The target is the Hpt domain protein from Reinekea.

Target sequence: MSSARLDRQVLTELQSLLEDDFSDLIAIFIRDAQHRLEQLRAAITAQDLSTARMSAHSLKGSSGNMGCVEFNQLSDQLENYAKAGQLERCEALMPVLVQEAEWVFGELNGLLINP

Starting binder: SEERERIIEKKKRLAAAMDEIKEVEEAEFERALEKGEVEEDDRDEWFAGVYYALLEIYENLDEREEALA

A model of the two together, with the target as the first chain:
């Protein structure tokens, strides 16, 4: 498990809090993040900077709460680009964000299999 | 029962964590609202999905607690 891109202290605290319900948190987080990423992609295509900003903000909050360090930083960057009206930079960052999200989803699912 | 008491304590700890997340999200939203960057109707979409995940888990625990009453 890579320790640099996941904050294990945050994840351990959540696991201690939720016990048997930790797997539900991971599943719901992934489902919500996937929806927000699709919403974000659609907003960028439609040039809807307001929706793009709000979708990115929600991803920033959730990834931060789950200790997903790089996912959080990329979401923050995308939110700032949307806030500044920099649509081309949002478009350019989007595939990098998706790649990080996919890595995060794999790692979190791995915690359920190999805790 | 011991199981019911365990759920009650878990709900208290979960509610405290949820309150901390909610306070941060509301402060950020109010600041954005003050700057005219969002509208009041945007409040629910603004909140992190983890908050809603914890709320769903909390509600499930609440149902389990009631069933054990």
């Amino acid at each position: 498990m890579s320790s640099a891109r996941l904050d294990r202290q945050v994840l351990t605290e959540l696991q201690s809090l939720l016990e048997d319900d930790f797997s539900d948190l991971i599943a719901i987080f992934i489902r919500d993040a996937q929806h927000r990423l699709e919403q974000l992609r659609a907003a960028i295509t439609a040039q809807d900077l307001s929706t793009a900003r709000m979708s990115a903000h929600s991803l920033k909050g959730s990834s931060g709460n789950m200790g997903c360090v790089e996912f959080n930083q990329l979401s923050d960057q995308l939110e700032n680009y949307a806030k500044a009206g920099q649509l081309e930079r949002c478009e350019a960052l989007m595939p990098v964000l998706v790649q990080e999200a996919e890595w995060v989803f794999g790692e979190l699912n791995g915690l359920l299999i190999n805790p | 029962s011991e199981e019911r008491e365990r759920i009650i304590e878990k709900k208290k700890r979960l509610a405290a964590a949820m309150d901390e997340i909610k306070e941060v999200e509301e402060a950020e939203f109010e600041r954005a609202l003050e700057k005219g960057e969002v509208e009041e109707d945007d409040r629910d979409e603004w909140f992190a999905g983890v908050y809603y995940a914890l709320l769903e888990i909390y509600e499930n625990l609440d149902e389990r607690e009631e069933a054990l009453a």

Every structure and binding outcome here comes from a computed prediction, not a measurement.

What happens when the binder takes p.Glu45Ser and p.Ala53Val? Glu45, in its second helix, hydrogen-bonds to target Arg36 and Gln39 and rests against Met54. Ala53, in its third, lies against target Ile28.

Prediction: The candidate ranks lower, so the starting design remains the parent. Ser45 keeps only the backbone bond to target Arg36. Val53 adds target Leu25, but nearby packing is lost. Serine may be too short, or valine too bulky.

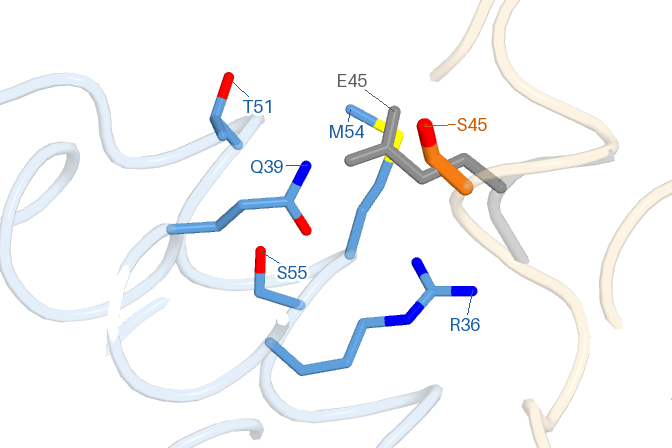
The p.Glu45Ser site near target Arg36, Gln39 and Met54, with the old side chain gray, the new one orange and target residues blue. Each close-up shows one of several predicted models, with close polar atoms joined by dashes; a bond that most other predictions lack is treated as absent in the text.

How do p.Glu25Met, p.Glu37Asp and p.Arg64Gln fare? Binder Glu25 hydrogen-bonds to target His57, the loop residue Glu37 forms salt bridges with target Arg53 and Lys83, and Arg64 grazes target Asp21.

Prediction: The modelled interaction gets much weaker. Met25 loses the histidine bond, Asp37 hardly reaches its partners, and Gln64 has no stable contact. Aspartate preserves the charge but is a carbon shorter, so reach may matter.

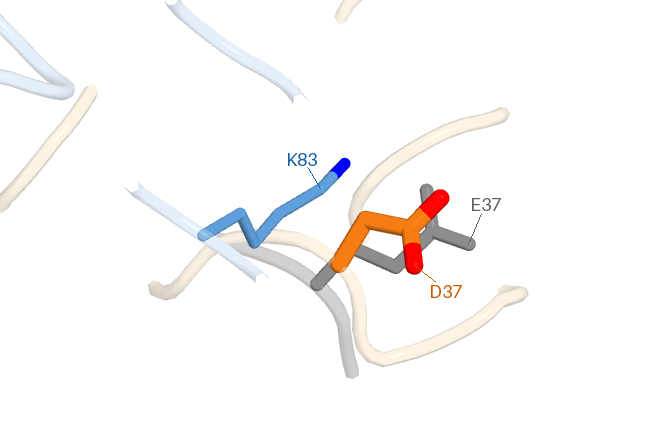
The p.Glu37Asp site and target Lys83, with the old binder laid onto the new pose.

Is there room for p.Val50Leu with p.Ala53Val? Binder Val50 sits against target Ser62, Asn65 and Met66 and bonds to Ser62 through its backbone. Ala53 meets target Ile28.

Prediction: The calculation strongly disfavors the pair. Leu50 retains only target Asn65, while Val53 again touches target Leu25 and Ile28. Extra bulk on this face may keep the third helix from settling.

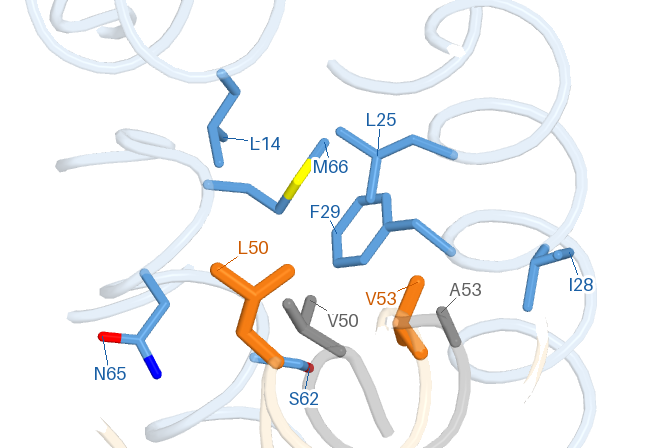
The p.Val50Leu and p.Ala53Val sites among target Leu25, Ile28, Ser62, Asn65 and Met66.

What about p.Ala17Thr, p.Ile21Gln and p.Arg64Ile? In the binder's first helix, Ala17 brushes target Leu17 and Ile21 leans on target Asn65. Arg64 is marginally in contact with target Asp21.

Prediction: This candidate ranks far lower. Thr17 packs against target Leu17 and Gln21 hydrogen-bonds to target Asn65, but Ile64 makes no lasting contact, and binder Glu28 loses its bond to target His57. A new hydrogen bond need not pay, since polar groups give up water to form it.

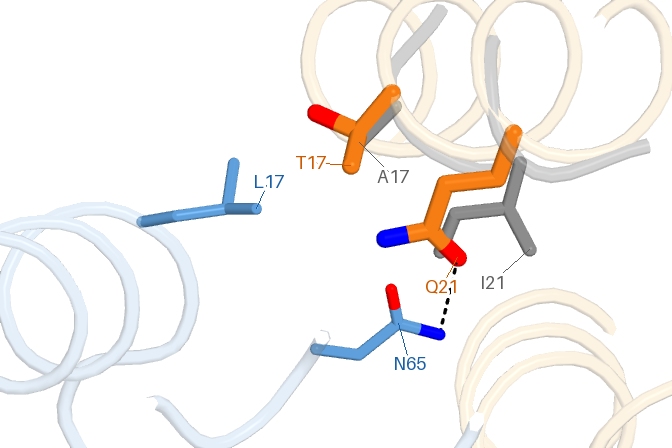
The p.Ile21Gln and p.Ala17Thr sites with target Asn65 and Leu17.

Would p.Glu25Gln and p.Ala48Ile help or hurt? Binder Glu25 bonds to target His57, and Ala48, in the loop before the third helix, nestles against target Gly61 and Ser62.

Prediction: They are expected to hurt. Gln25 loses the histidine bond, and Ile48 lies against target Arg36 instead. Binder Phe47 and Val50 lose their backbone bonds to target Ser58 and Ser62, suggesting that isoleucine displaces the loop.

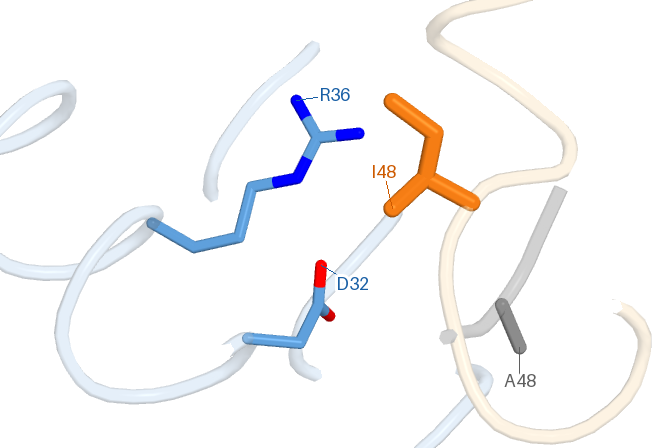
The p.Ala48Ile site with target Asp32 and Arg36, the old binder laid onto the new pose.

What follows from p.Gly49Glu, p.Ala53Leu and p.Leu61Phe? Binder Gly49 makes a backbone bond to target Ser62, Ala53 touches target Ile28, and Leu61 skims target Asp21.

Prediction: The candidate is predicted to bind far worse. Glu49 presses against target Asp32, where like charges probably repel. Leu53 still meets target Ile28, Phe61 only grazes target Leu17, and binder Lys10 loses its hold on target Leu18 and Asp21.

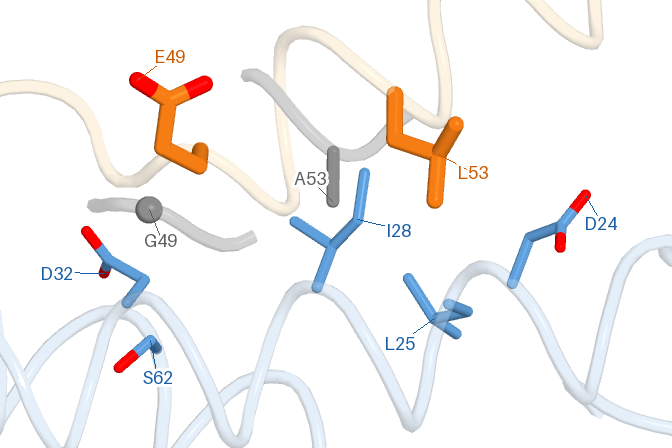
The p.Gly49Glu and p.Ala53Leu sites near target Ile28, Asp32 and Ser62.

How does the binder respond to p.Glu37Tyr, p.Trp46Thr and p.Ala53Trp? Its Glu37 pairs with target Arg53 and Lys83, Trp46 packs against and hydrogen-bonds to target His57, and Ala53 rests on target Ile28.

Prediction: It ranks much lower. The pose shifts, and neither Tyr37 nor Thr46 keeps a stable contact. Trp53 spreads across target Leu25, Ile28, Phe29, Asp32, Ser62 and Met66, perhaps wedging the partners out of register despite all that packing.

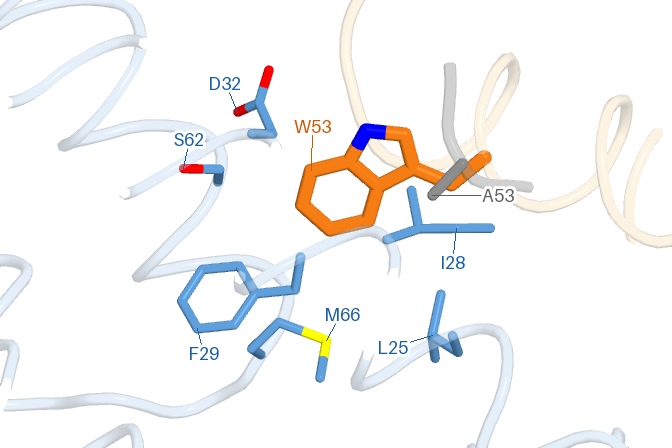
The p.Ala53Trp site among target Leu25, Ile28, Phe29, Asp32, Ser62 and Met66.

Do p.Ala32Ile and p.Leu61Gln make a difference? Binder Ala32 and Leu61 lie just within reach of target Arg53 and Asp21, respectively.

Prediction: The ranking is about level, and the parent stays. Ile32 remains peripheral, while Gln61 hydrogen-bonds to target Asp21. That gain may be offset elsewhere, as binder Glu28 loses its bond to target His57.

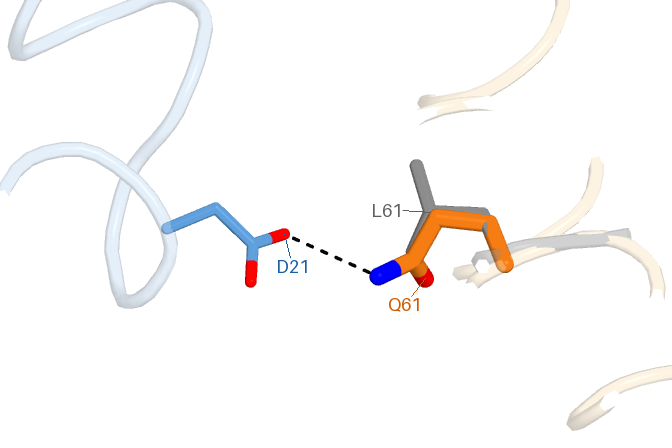
The p.Leu61Gln site beside target Asp21.

Where do p.Lys10Ala and p.Arg13Tyr lead? Binder Lys10 lies along target Leu18, bonds to its backbone and forms a salt bridge with target Asp21. Arg13 rests on target Leu17.

Prediction: The modelled interaction weakens. Ala10 touches only target Leu17, and Tyr13 covers target Glu13, Leu14 and Leu17. The ring's packing may not make up for a lysine that offers both a nonpolar stem and a charged tip.

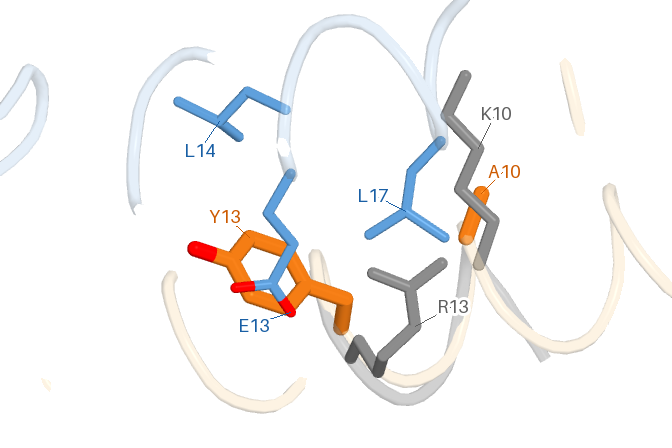
The p.Lys10Ala and p.Arg13Tyr sites with target Glu13, Leu14 and Leu17, the old binder laid onto the new pose.

What is the effect of p.Leu14Met with p.Glu25Tyr? Binder Leu14 lightly touches target Leu17 and Leu18, and Glu25 bonds to target His57.

Prediction: Predicted binding is essentially unchanged, and the parent is kept. Met14 packs against both leucines, while Tyr25 lies on target Gly61 and hydrogen-bonds to its backbone. These contacts may compensate for the missing histidine bond.

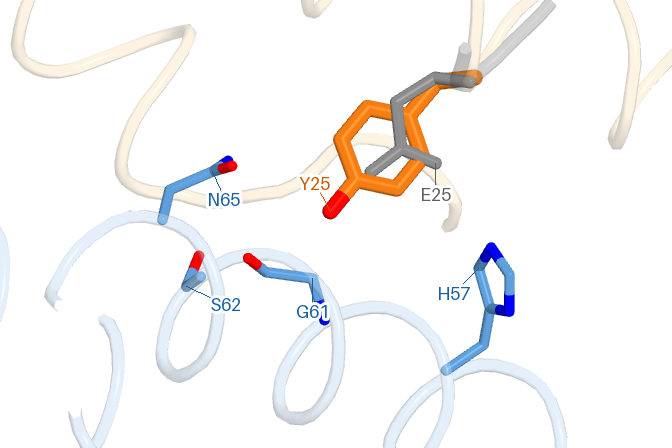
The p.Glu25Tyr site near target His57, Gly61, Ser62 and Asn65.

How do p.Asp44Asn and p.Ala48Ser compare with the parent? Binder Asp44 has no stable target contact, and Ala48 sits against target Gly61 and Ser62.

Prediction: The candidate ranks higher and becomes the parent. Ser48 keeps that packing and adds hydrogen bonds to target Asn65 and the Ser62 backbone, although binder Gly49 and Val50 lose their backbone bonds to that serine. Asn44 only brushes target Arg36. A small hydroxyl plausibly suits this tight polar spot, but neither mutation is tested alone.

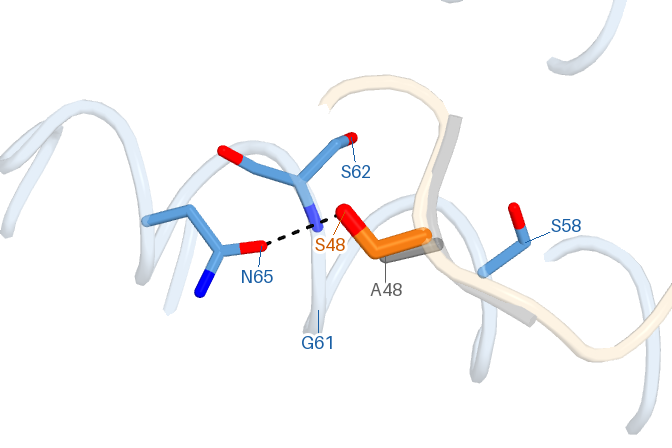
The p.Ala48Ser site with target Ser58, Gly61, Ser62 and Asn65.

What do p.Glu40Pro and p.Val50Ala do to this parent? Binder Glu40, in the second helix, has no lasting contact, while Val50 packs against target Ser62, Asn65 and Met66.

Prediction: Both together are strongly disfavored by the calculation. Ala50 gains a backbone bond to target Ser62 but no longer reaches Met66, and Pro40 stays off the target. Alanine may underfill the site, and proline may disturb its helix.

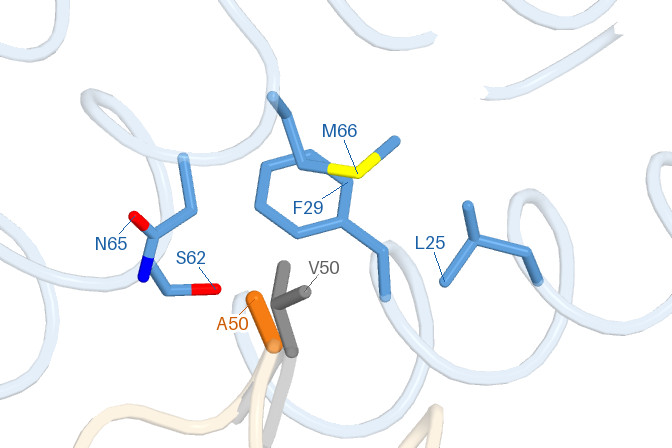
The p.Val50Ala site near target Ser62, Asn65 and Met66.

Can the binder take p.Ile21Glu and p.Glu37Ala? Its Ile21 leans on target Asn65, and Glu37 packs and forms a salt bridge with target Arg53.

Prediction: The mutations are expected to hurt a great deal. Ala37 gives up the salt bridge. Glu21 hydrogen-bonds to target Asn65, while binder Ser48 loses its bond to the target's Ser62 backbone. As with glutamine earlier, a polar group at binder position 21 may be a poor trade for nonpolar packing.

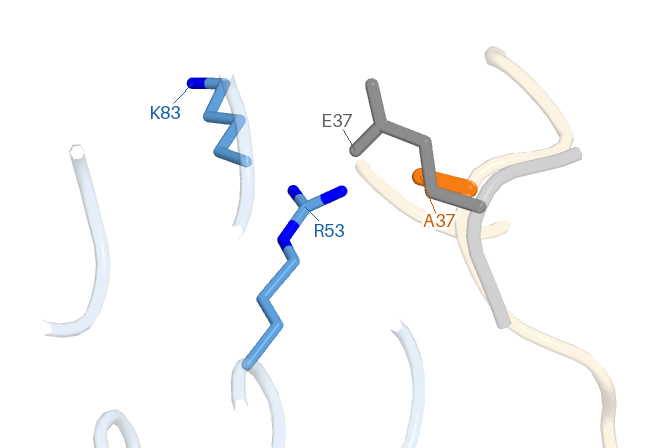
The p.Glu37Ala site with target Arg53 and Lys83.

What comes of p.Met18Ile, p.Leu33Ile and p.Trp46Phe? Binder Met18 and Leu33 make no stable target contact. Trp46 lies against target His57 and hydrogen-bonds to it.

Prediction: The candidate is predicted to bind better and is the new parent. Phe46 keeps the histidine packing without the bond, and neither isoleucine engages the target. Binder Val38 now meets target Met54, and Asn44 makes a backbone bond to target Arg36. The binder may settle differently, but the contacts do not identify the cause.

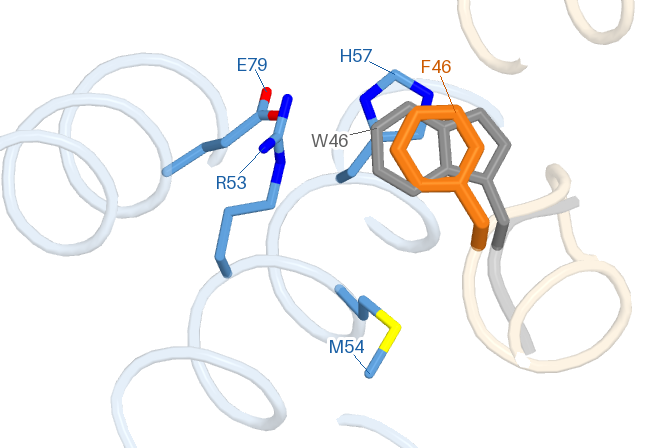
The p.Trp46Phe site near target Arg53, Met54, His57 and Glu79.

What if p.Phe46Trp is combined with p.Tyr52Phe? Binder Phe46 rests on target His57, and Tyr52 has no lasting contact.

Prediction: The calculation shows no clear preference, so the parent stands. Trp46 restores the histidine bond, and Phe52 stays off the target. Either ring seems to serve at position 46, which hints that the preceding gain owes something to the isoleucines.

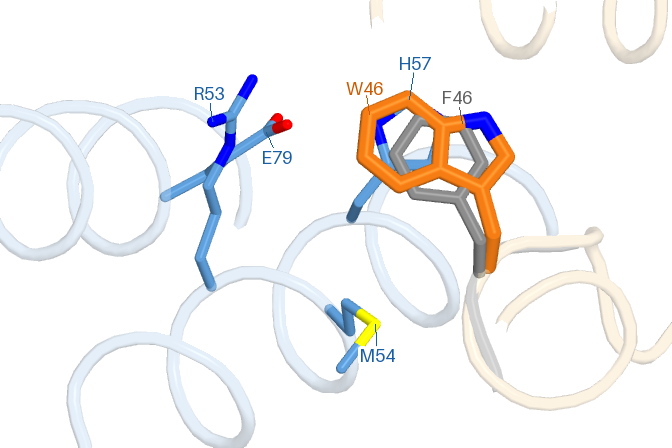
The p.Phe46Trp site near target Arg53, Met54, His57 and Glu79.

How do p.Glu45Asp, p.Val50Ala and p.Asn60Ser turn out? Binder Glu45 now has a salt bridge and a backbone bond to target Arg36, bonds to Gln39 and packs against Met54. Val50 meets target Ser62, Asn65 and Met66, and Asn60 has no stable contact.

Prediction: This combination ranks lower. Asp45 holds target Arg36 but loses Gln39 and Met54, Ala50 again misses target Met66, and Ser60 remains uninvolved. Both shortened interface side chains probably lack the necessary reach.

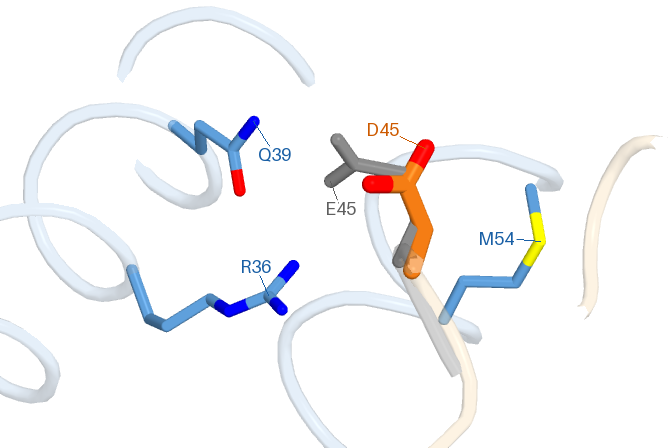
The p.Glu45Asp site with target Arg36, Gln39 and Met54.

What results from p.Glu25Lys and p.Ser48Gly? Binder Glu25 bonds to target His57. Ser48 lies on target Gly61 and bonds to Asn65 and the Ser62 backbone.

Prediction: The modelled interaction becomes far weaker. Lys25 only skims target Gly61 and Asn65, and Gly48 hardly touches target Ser62. Both positions lose their hydrogen bonds, and glycine may also loosen the loop.

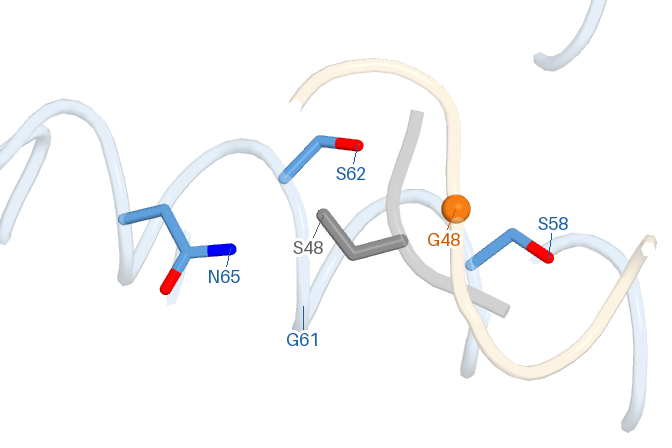
The p.Ser48Gly site with target Ser58, Gly61, Ser62 and Asn65.

The best design carries p.Met18Ile, p.Leu33Ile, p.Asp44Asn, p.Trp46Phe and p.Ala48Ser. It ranks far higher than the start, with a confidently predicted interface.

Final binder: SEERERIIEKKKRLAAAIDEIKEVEEAEFERAIEKGEVEEDDRNEFFSGVYYALLEIYENLDEREEALA

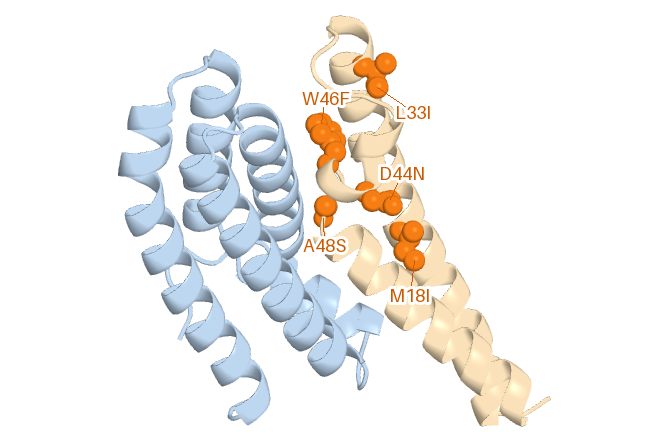
The final complex, with the target pale blue, the binder pale orange and side chains that differ from the start as orange spheres.

Because mutations always come in groups, preferences at single positions are inferences. Along the binder's third helix, the predictions favor closely fitted nonpolar side chains: Val50 against target Met66, Ala53 against target Ile28, and Leu54 and Ile57 against target Leu18 and Leu25. Around target Gly61, Ser62 and Asn65, they favor a small hydrogen-bonding serine at binder position 48 and nonpolar isoleucine at 21.

At target His57, the predictions favor an aromatic ring at binder position 46, with hydrogen bonds from Glu25 and Glu28, though Tyr25 is tolerated alongside Met14. They also favor long charged side chains: binder Lys10 for target Asp21, Glu37 for target Arg53, and Glu45 for target Arg36 and Gln39. The changes to avoid are those seen in lower-ranking candidates: shortening those charged residues, enlarging binder Ala53, resizing Val50, putting glycine or isoleucine at 48, and placing an acid at 49 beside target Asp32.